# Substitutions in a minibinder against an HMA domain

The starting design is a helical minibinder of 82 residues that rests its second and third helices, with two nearby loops, against its target. That target is an HMA domain-containing protein from a Bacteroidales bacterium, possibly just one domain of it.

Target sequence: MNTDRFIVANMKCNGCANIIKTELSRVDGISEIYIDLTKSEVIVNYASEKLTTNDIAKTLGNIGYPVVS

Starting binder: SEEEEEDERYIEMLVDLFVEEARRRGIELDPAMVRFLLRKARERAGGRRNIVRTALSVAREYGAEEDGFTEEIVRAVARRAQ

Structure prediction before any mutation:
Amino acid sequence: MNTDRFIVANMKCNGCANIIKTELSRVDGISEIYIDLTKSEVIVNYASEKLTTNDIAKTLGNIGYPVVS
Amino acid sequence: SEEEEEDERYIEMLVDLFVEEARRRGIELDPAMVRFLLRKARERAGGRRNIVRTALSVAREYGAEEDGFTEEIVRAVARRAQ
Repeated sequence: MNTDRFIVANMKCNGCANIIKTELSRVDGISEIYIDLTKSEVIVNYASEKLTTNDIAKTLGNIGYPVVS
Repeated sequence: SEEEEEDERYIEMLVDLFVEEARRRGIELDPAMVRFLLRKARERAGGRRNIVRTALSVAREYGAEEDGFTEEIVRAVARRAQ
């Protein structure tokens, strides 16, 4: 299990957080998702044998919340 | 493809309409949220004419009505997108 922290663009409202949680929860290998709107922060626990950091970052970008750092 | 580009232009026009209609009512809709909901609605809709109304059910699934993506605004946009 790995944990990655992402800062994303465009995440400004509860609806944005709900979108990110829902879409990431559908990705095989993700076990937990934590969001802090005030920091624009997404923390993801995932199975490192199934997913890479880049896979998660690509998903975030595809749904409209590209990783800044 | 040109079809995908046309669909994206249509989606962007709808984003602008939603943001505009919300502002008329004192609501600031997040364009990124609106765009996601409309793209998801496009995946489910049977054609361009159905995207706006399908977006309401998608918005309810993601809890976006709390942020102002309401039936009132959906109906206003639907009338303008005819």

On binder helix 2, A32 lies against target N10 and Y65, M33 against target C13, G15 and I19, and F36 against target I19, E23 and I63. On helix 3, Y62 covers target I19 and T22 and hydrogen-bonds to N18, E23 and R26. Binder K40 and E61 form salt bridges with target E23 and R26, respectively. From the binder's loops, D30 touches target C16, and D67 reaches target C13 and G15.

All structures and effects on binding here are computed rather than measured, and reflect how a predictive model judges the interface.

## 1. What do E5R and Y10E do?

Predicted affinity rises, and this variant becomes the current lead. Neither position has a steady contact with the target before or after, so the contacts do not explain the gain.

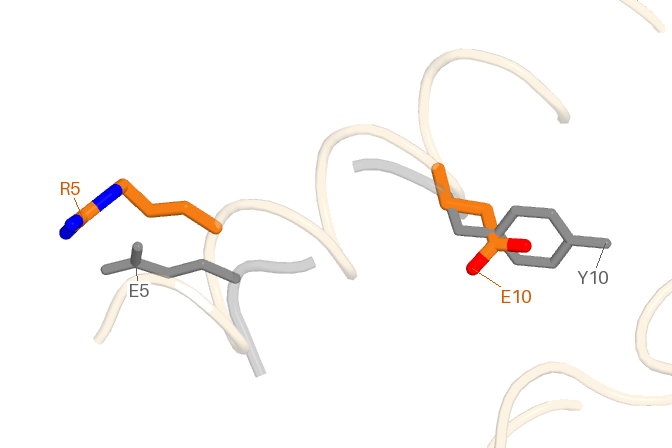
E5R and Y10E, with old side chains gray and new ones orange; target residues, blue in other close-ups, are too distant to appear. The close-ups each come from a single predicted structure, whose polar contacts are dashed; only those that persist from model to model count as bonds in the text.

## 2. How do F36L and L37V fare?

Computed binding goes down sharply. Binder F36 had rested on target I19, E23 and I63, while binder L37 only grazed I19. The variant cannot be placed reliably. Losing the broad aromatic ring is a plausible cause, though this step does not separate the substitutions.

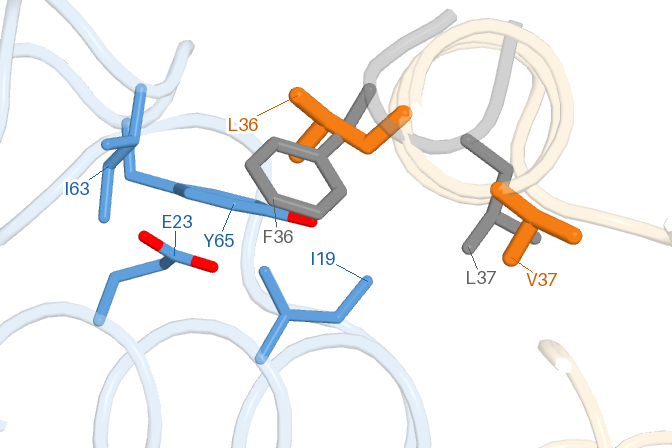
F36L and L37V beside target I19, E23, I63 and Y65.

## 3. What follows from Y62T and D67H?

Predicted affinity falls steeply, and no dependable bound arrangement emerges. Threonine is probably too short to reach target I19, T22 and E23 as tyrosine did, and histidine may disturb the loop's hydrogen bond to the backbone of target G15.

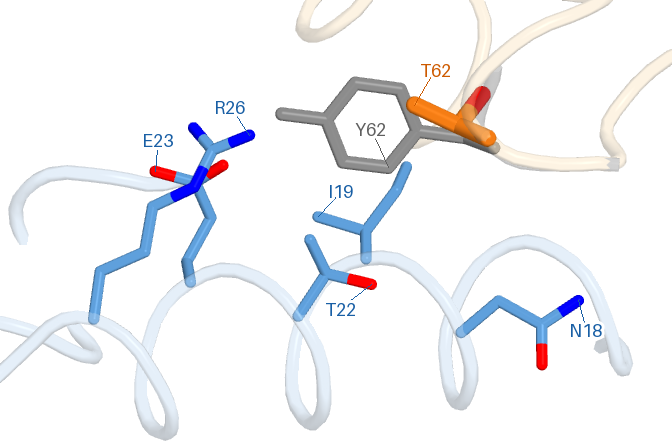
Y62T, overlaid on the earlier pose, with target N18, I19, T22, E23 and R26.

## 4. What happens with D30N and F36M?

Computed binding goes down a long way. Binder N30 gains a hydrogen bond to the backbone of target N10 but leaves C13. Binder M36 keeps target I19 and E23 but misses I63, and binder Y62 loses its hydrogen bond to E23. A flexible chain may fill this patch less well than a ring.

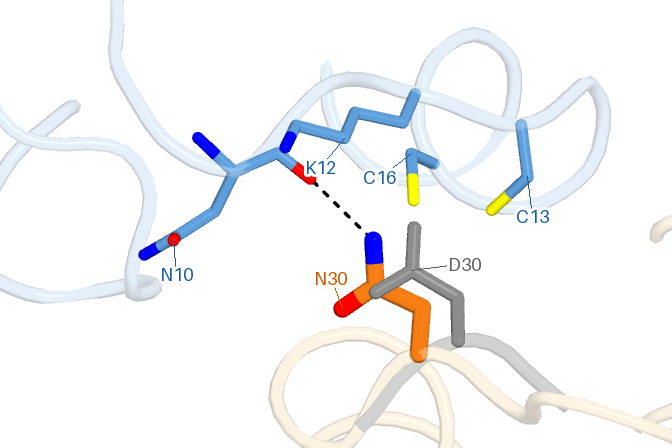
D30N near target N10, K12, C13 and C16.

## 5. What about M33L and Y62R?

The result is a large fall in predicted affinity, with the binder's placement uncertain. Branched leucine may fit target C13, G15 and I19 less well than methionine. Arginine removes the ring lying on target I19 and T22 and could bring positive charge near R26.

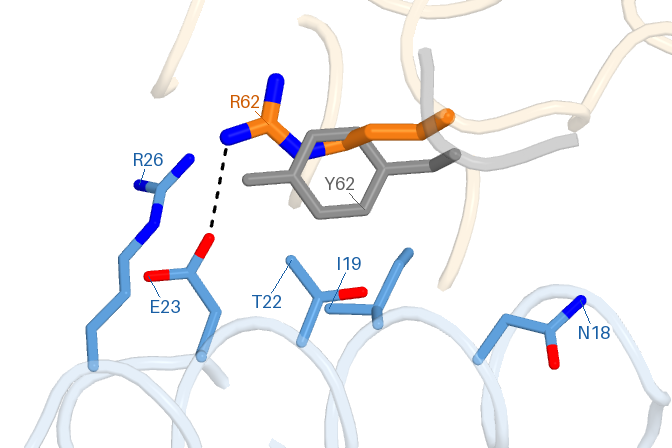
Y62R with target N18, I19, T22, E23 and R26.

## 6. Where do F36W and Y62N take the design?

Computed binding goes far down. Binder W36 adds a hydrogen bond to target E23 but gives up I63. Binder N62 keeps only the backbone hydrogen bond with target N18. The new polar contacts, including one from binder D30 to target Y65, apparently cannot make up for the lost packing.

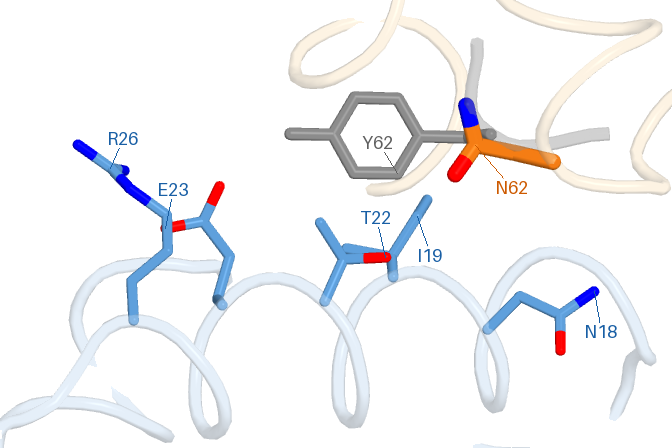
Y62N facing target N18, I19, T22, E23 and R26.

## 7. What comes of M33A and D67R?

Predicted affinity falls heavily, and the complex has no trustworthy geometry. Alanine removes most of the side chain that covered target C13, G15 and I19. Arginine reverses the charge and adds bulk next to target G15. Either could be responsible.

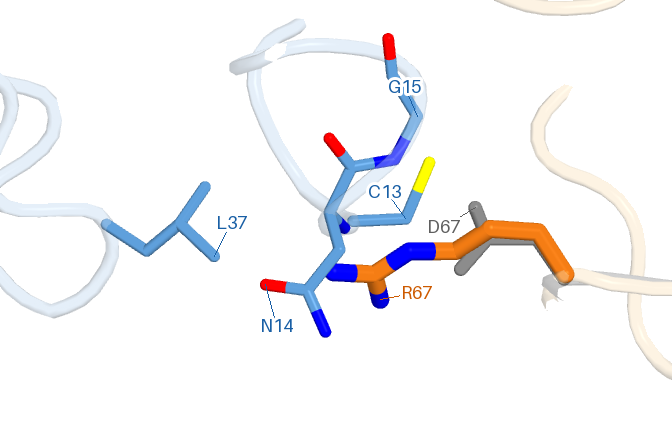
D67R, overlaid on the earlier pose, near target C13, N14 and G15.

## 8. How does the design respond to I27E and F36Y?

Its computed binding goes down markedly. Binder position 27 has no steady target contact in either form. Binder Y36 hydrogen-bonds to target E23 but loses I63, while binder Y62 loses its own bond to E23 and binder M33 leaves target I19. The added hydroxyl may compete for the glutamate.

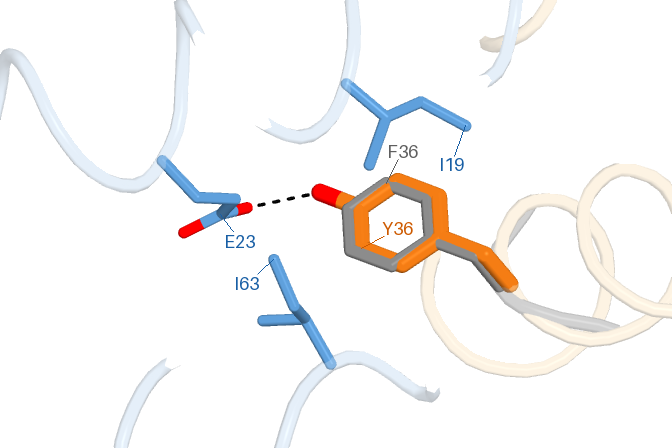
F36Y against target I19, E23 and I63.

## 9. What is the effect of A32P and M33I?

Predicted affinity falls far below the current lead's. The old residues spanned the target from N10 and Y65 to I19, but the new contacts cannot be assigned with confidence. Rigid proline and branched isoleucine may together alter how the start of helix 2 sits.

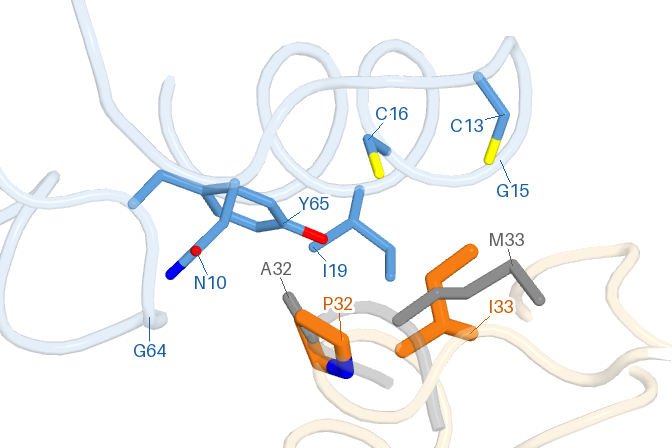
A32P and M33I with target N10, C13, G15, I19 and Y65.

## 10. And A32L with M33V?

Computed binding goes down. Binder L32 keeps target N10 but loses Y65, and binder V33 trades target C13 for C16. Further along, binder Y62 loses its backbone hydrogen bond with target N18, suggesting that the new shapes shift the binder on the surface.

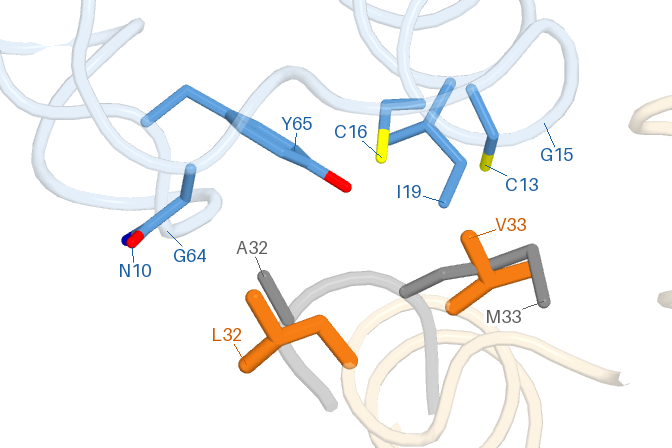
A32L and M33V among target N10, C13, G15, C16, I19 and Y65.

## 11. What do D30L and F36V change?

Predicted affinity falls sharply. Binder L30 touches target K12 in place of C16, and binder V36 touches target Y65 in place of E23. Meanwhile binder A32 loses target Y65, and binder M33 loses target I19. Valine still reaches target I63, so that contact alone seems insufficient.

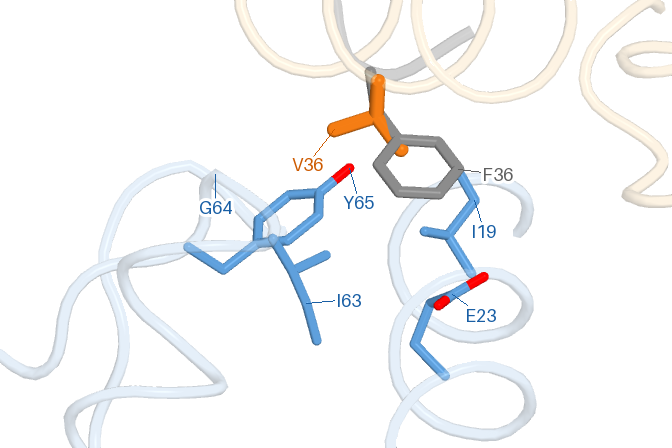
F36V with target I19, E23, I63, G64 and Y65.

## 12. How do A32S and M33Y compare with the current lead?

Computed binding goes down by a wide margin. Binder S32 only brushes target N10 and Y65, where alanine sat snugly. Binder Y33 keeps methionine's partners, but its bulk may push other parts away: binder D30, Y62 and D67 lose their packing on target C16, I19 and C13, respectively.

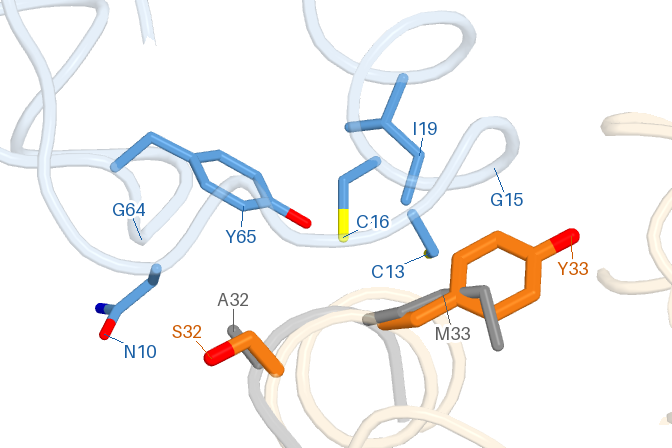
A32S and M33Y beside target N10, C13, G15, I19 and Y65.

## 13. What happens with D67S and T70A?

Computed binding goes up, and both substitutions join the current lead. Serine keeps aspartate's contact with target C13 and its hydrogen bond to the G15 backbone, so the charge appears unnecessary. Binder Y62 gains packing on target E23. Binder position 70 makes no steady contact, though it could contribute indirectly.

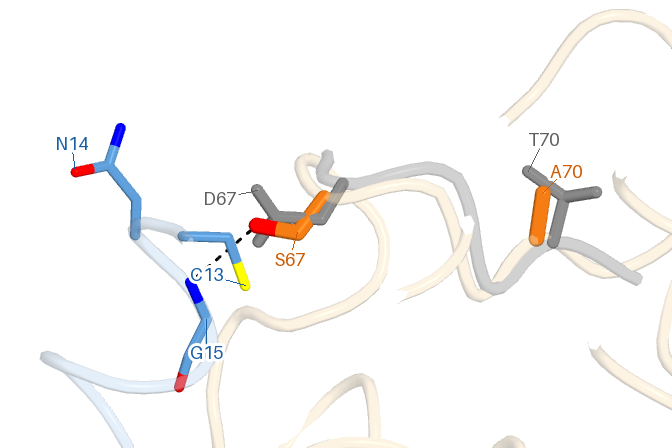
D67S and T70A with target C13, N14 and G15.

## 14. What follows from D30A and K40R?

Predicted affinity rises, and the pair is carried forward. Binder A30 touches target K12 instead of C13 and C16. Binder R40, like lysine, forms a salt bridge with target E23 while lying near the like-charged R26. Binder M33 picks up packing on target C13 and a backbone hydrogen bond with Y65. A smaller, neutral loop residue may let helix 2 settle, but either substitution could account for the gain.

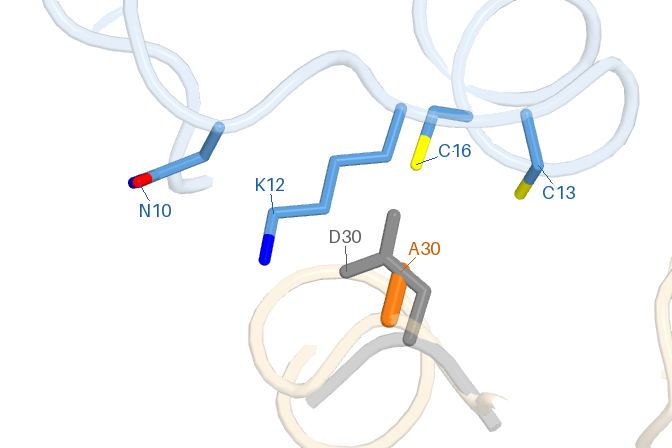
D30A near target N10, K12, C13 and C16.

## 15. How do A32V and F36Y fare?

Computed binding goes down steeply. Both positions keep their partners, with binder V32 adding target G64 and binder Y36 hydrogen-bonding to target E23. However, binder M33 loses its backbone bond with target Y65, and binder Y62 its packing on E23. As in step 8, the hydroxyl may unsettle neighbouring contacts, though neither step tests it alone.

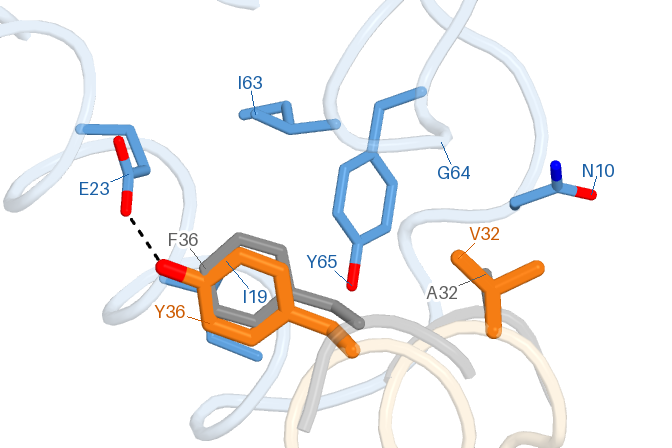
A32V and F36Y with target N10, I19, E23, I63, G64 and Y65.

## 16. What do A32E and A64E do?

They bring a large fall in predicted affinity and leave the binding mode unresolved. Binder A32 had fitted against target N10 and Y65, and binder A64 had just skimmed target G15. Long, charged side chains are probably hard to accommodate in one or both places.

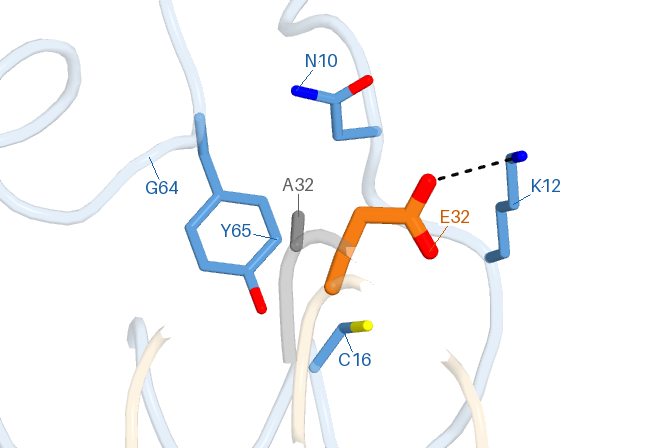
A32E near target N10, K12, C16, G64 and Y65.

## 17. What about P31M and A32P?

Computed binding goes down. Binder position 31 still has no steady target contact, and binder P32 retains target N10 and Y65. The losses are in the binder's loops, where A30 leaves target K12 and S67 leaves target C13. Moving the proline may change the geometry at the start of helix 2.

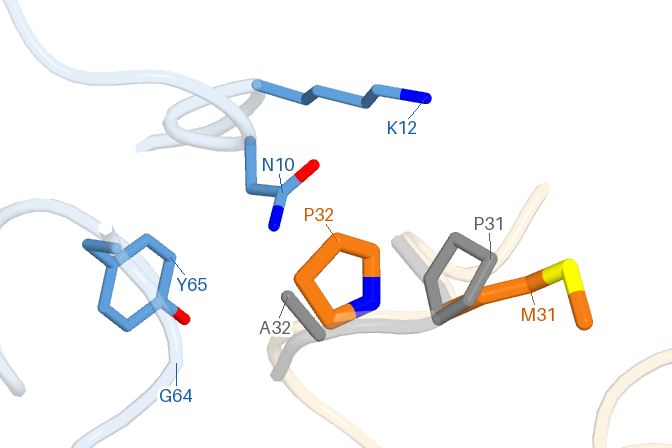
P31M and A32P with target N10, K12, G64 and Y65.

## 18. What comes of R40F and Y62K?

Predicted affinity falls greatly, and no convincing complex is modelled. Phenylalanine cannot form arginine's salt bridge with target E23. Lysine lacks the ring and hydroxyl with which tyrosine engaged target I19, T22, E23 and R26. Both losses may matter.

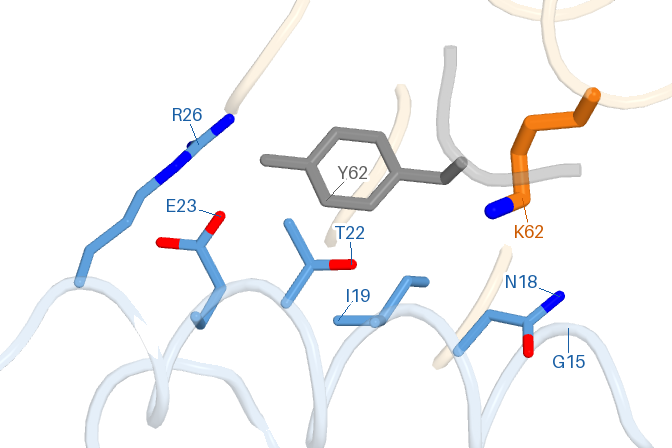
Y62K, overlaid on the earlier pose, with target N18, I19, T22, E23 and R26.

## Which design comes out best?

The design from step 14 does, with predicted affinity far above the start and a confidently modelled interface. It carries E5R, Y10E, D30A, K40R, D67S and T70A.

Final binder: SEEEREDEREIEMLVDLFVEEARRRGIELAPAMVRFLLRRARERAGGRRNIVRTALSVAREYGAEESGFAEEIVRAVARRAQ

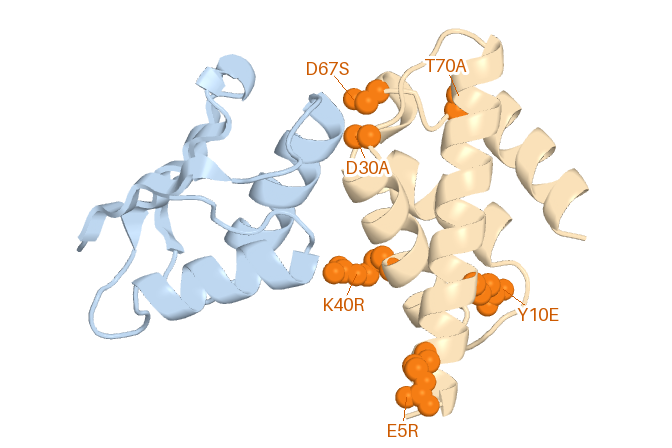
The whole final complex, with the target pale blue, the binder pale orange and side chains that differ from the start as orange spheres.

## What does this target want from a binder?

The predictions favor a closely fitted core around target I19, made of flexible methionine at binder position 33, phenylalanine at 36, and tyrosine at 62, which combines packing with hydrogen bonds to target E23 and R26. Beside them, a small alanine at 32 suits target N10 and Y65. Every variant that alters one of these positions has lower computed binding, although the substitutions come in pairs and individual roles are inferred.

Around that core, the predictions favor small, neutral loop residues, with alanine at binder position 30 and serine at 67 to hydrogen-bond to the backbone of target G15. They also favor keeping a positive side chain at 40 opposite target E23.

They argue against bulk, polarity or proline at binder position 32, against branching or a large size change at 33, and against removing the ring at 36 or 62. Even tyrosine or tryptophan at 36 looks best avoided, since an extra hydrogen bond to target E23 does not appear to repay disturbed packing.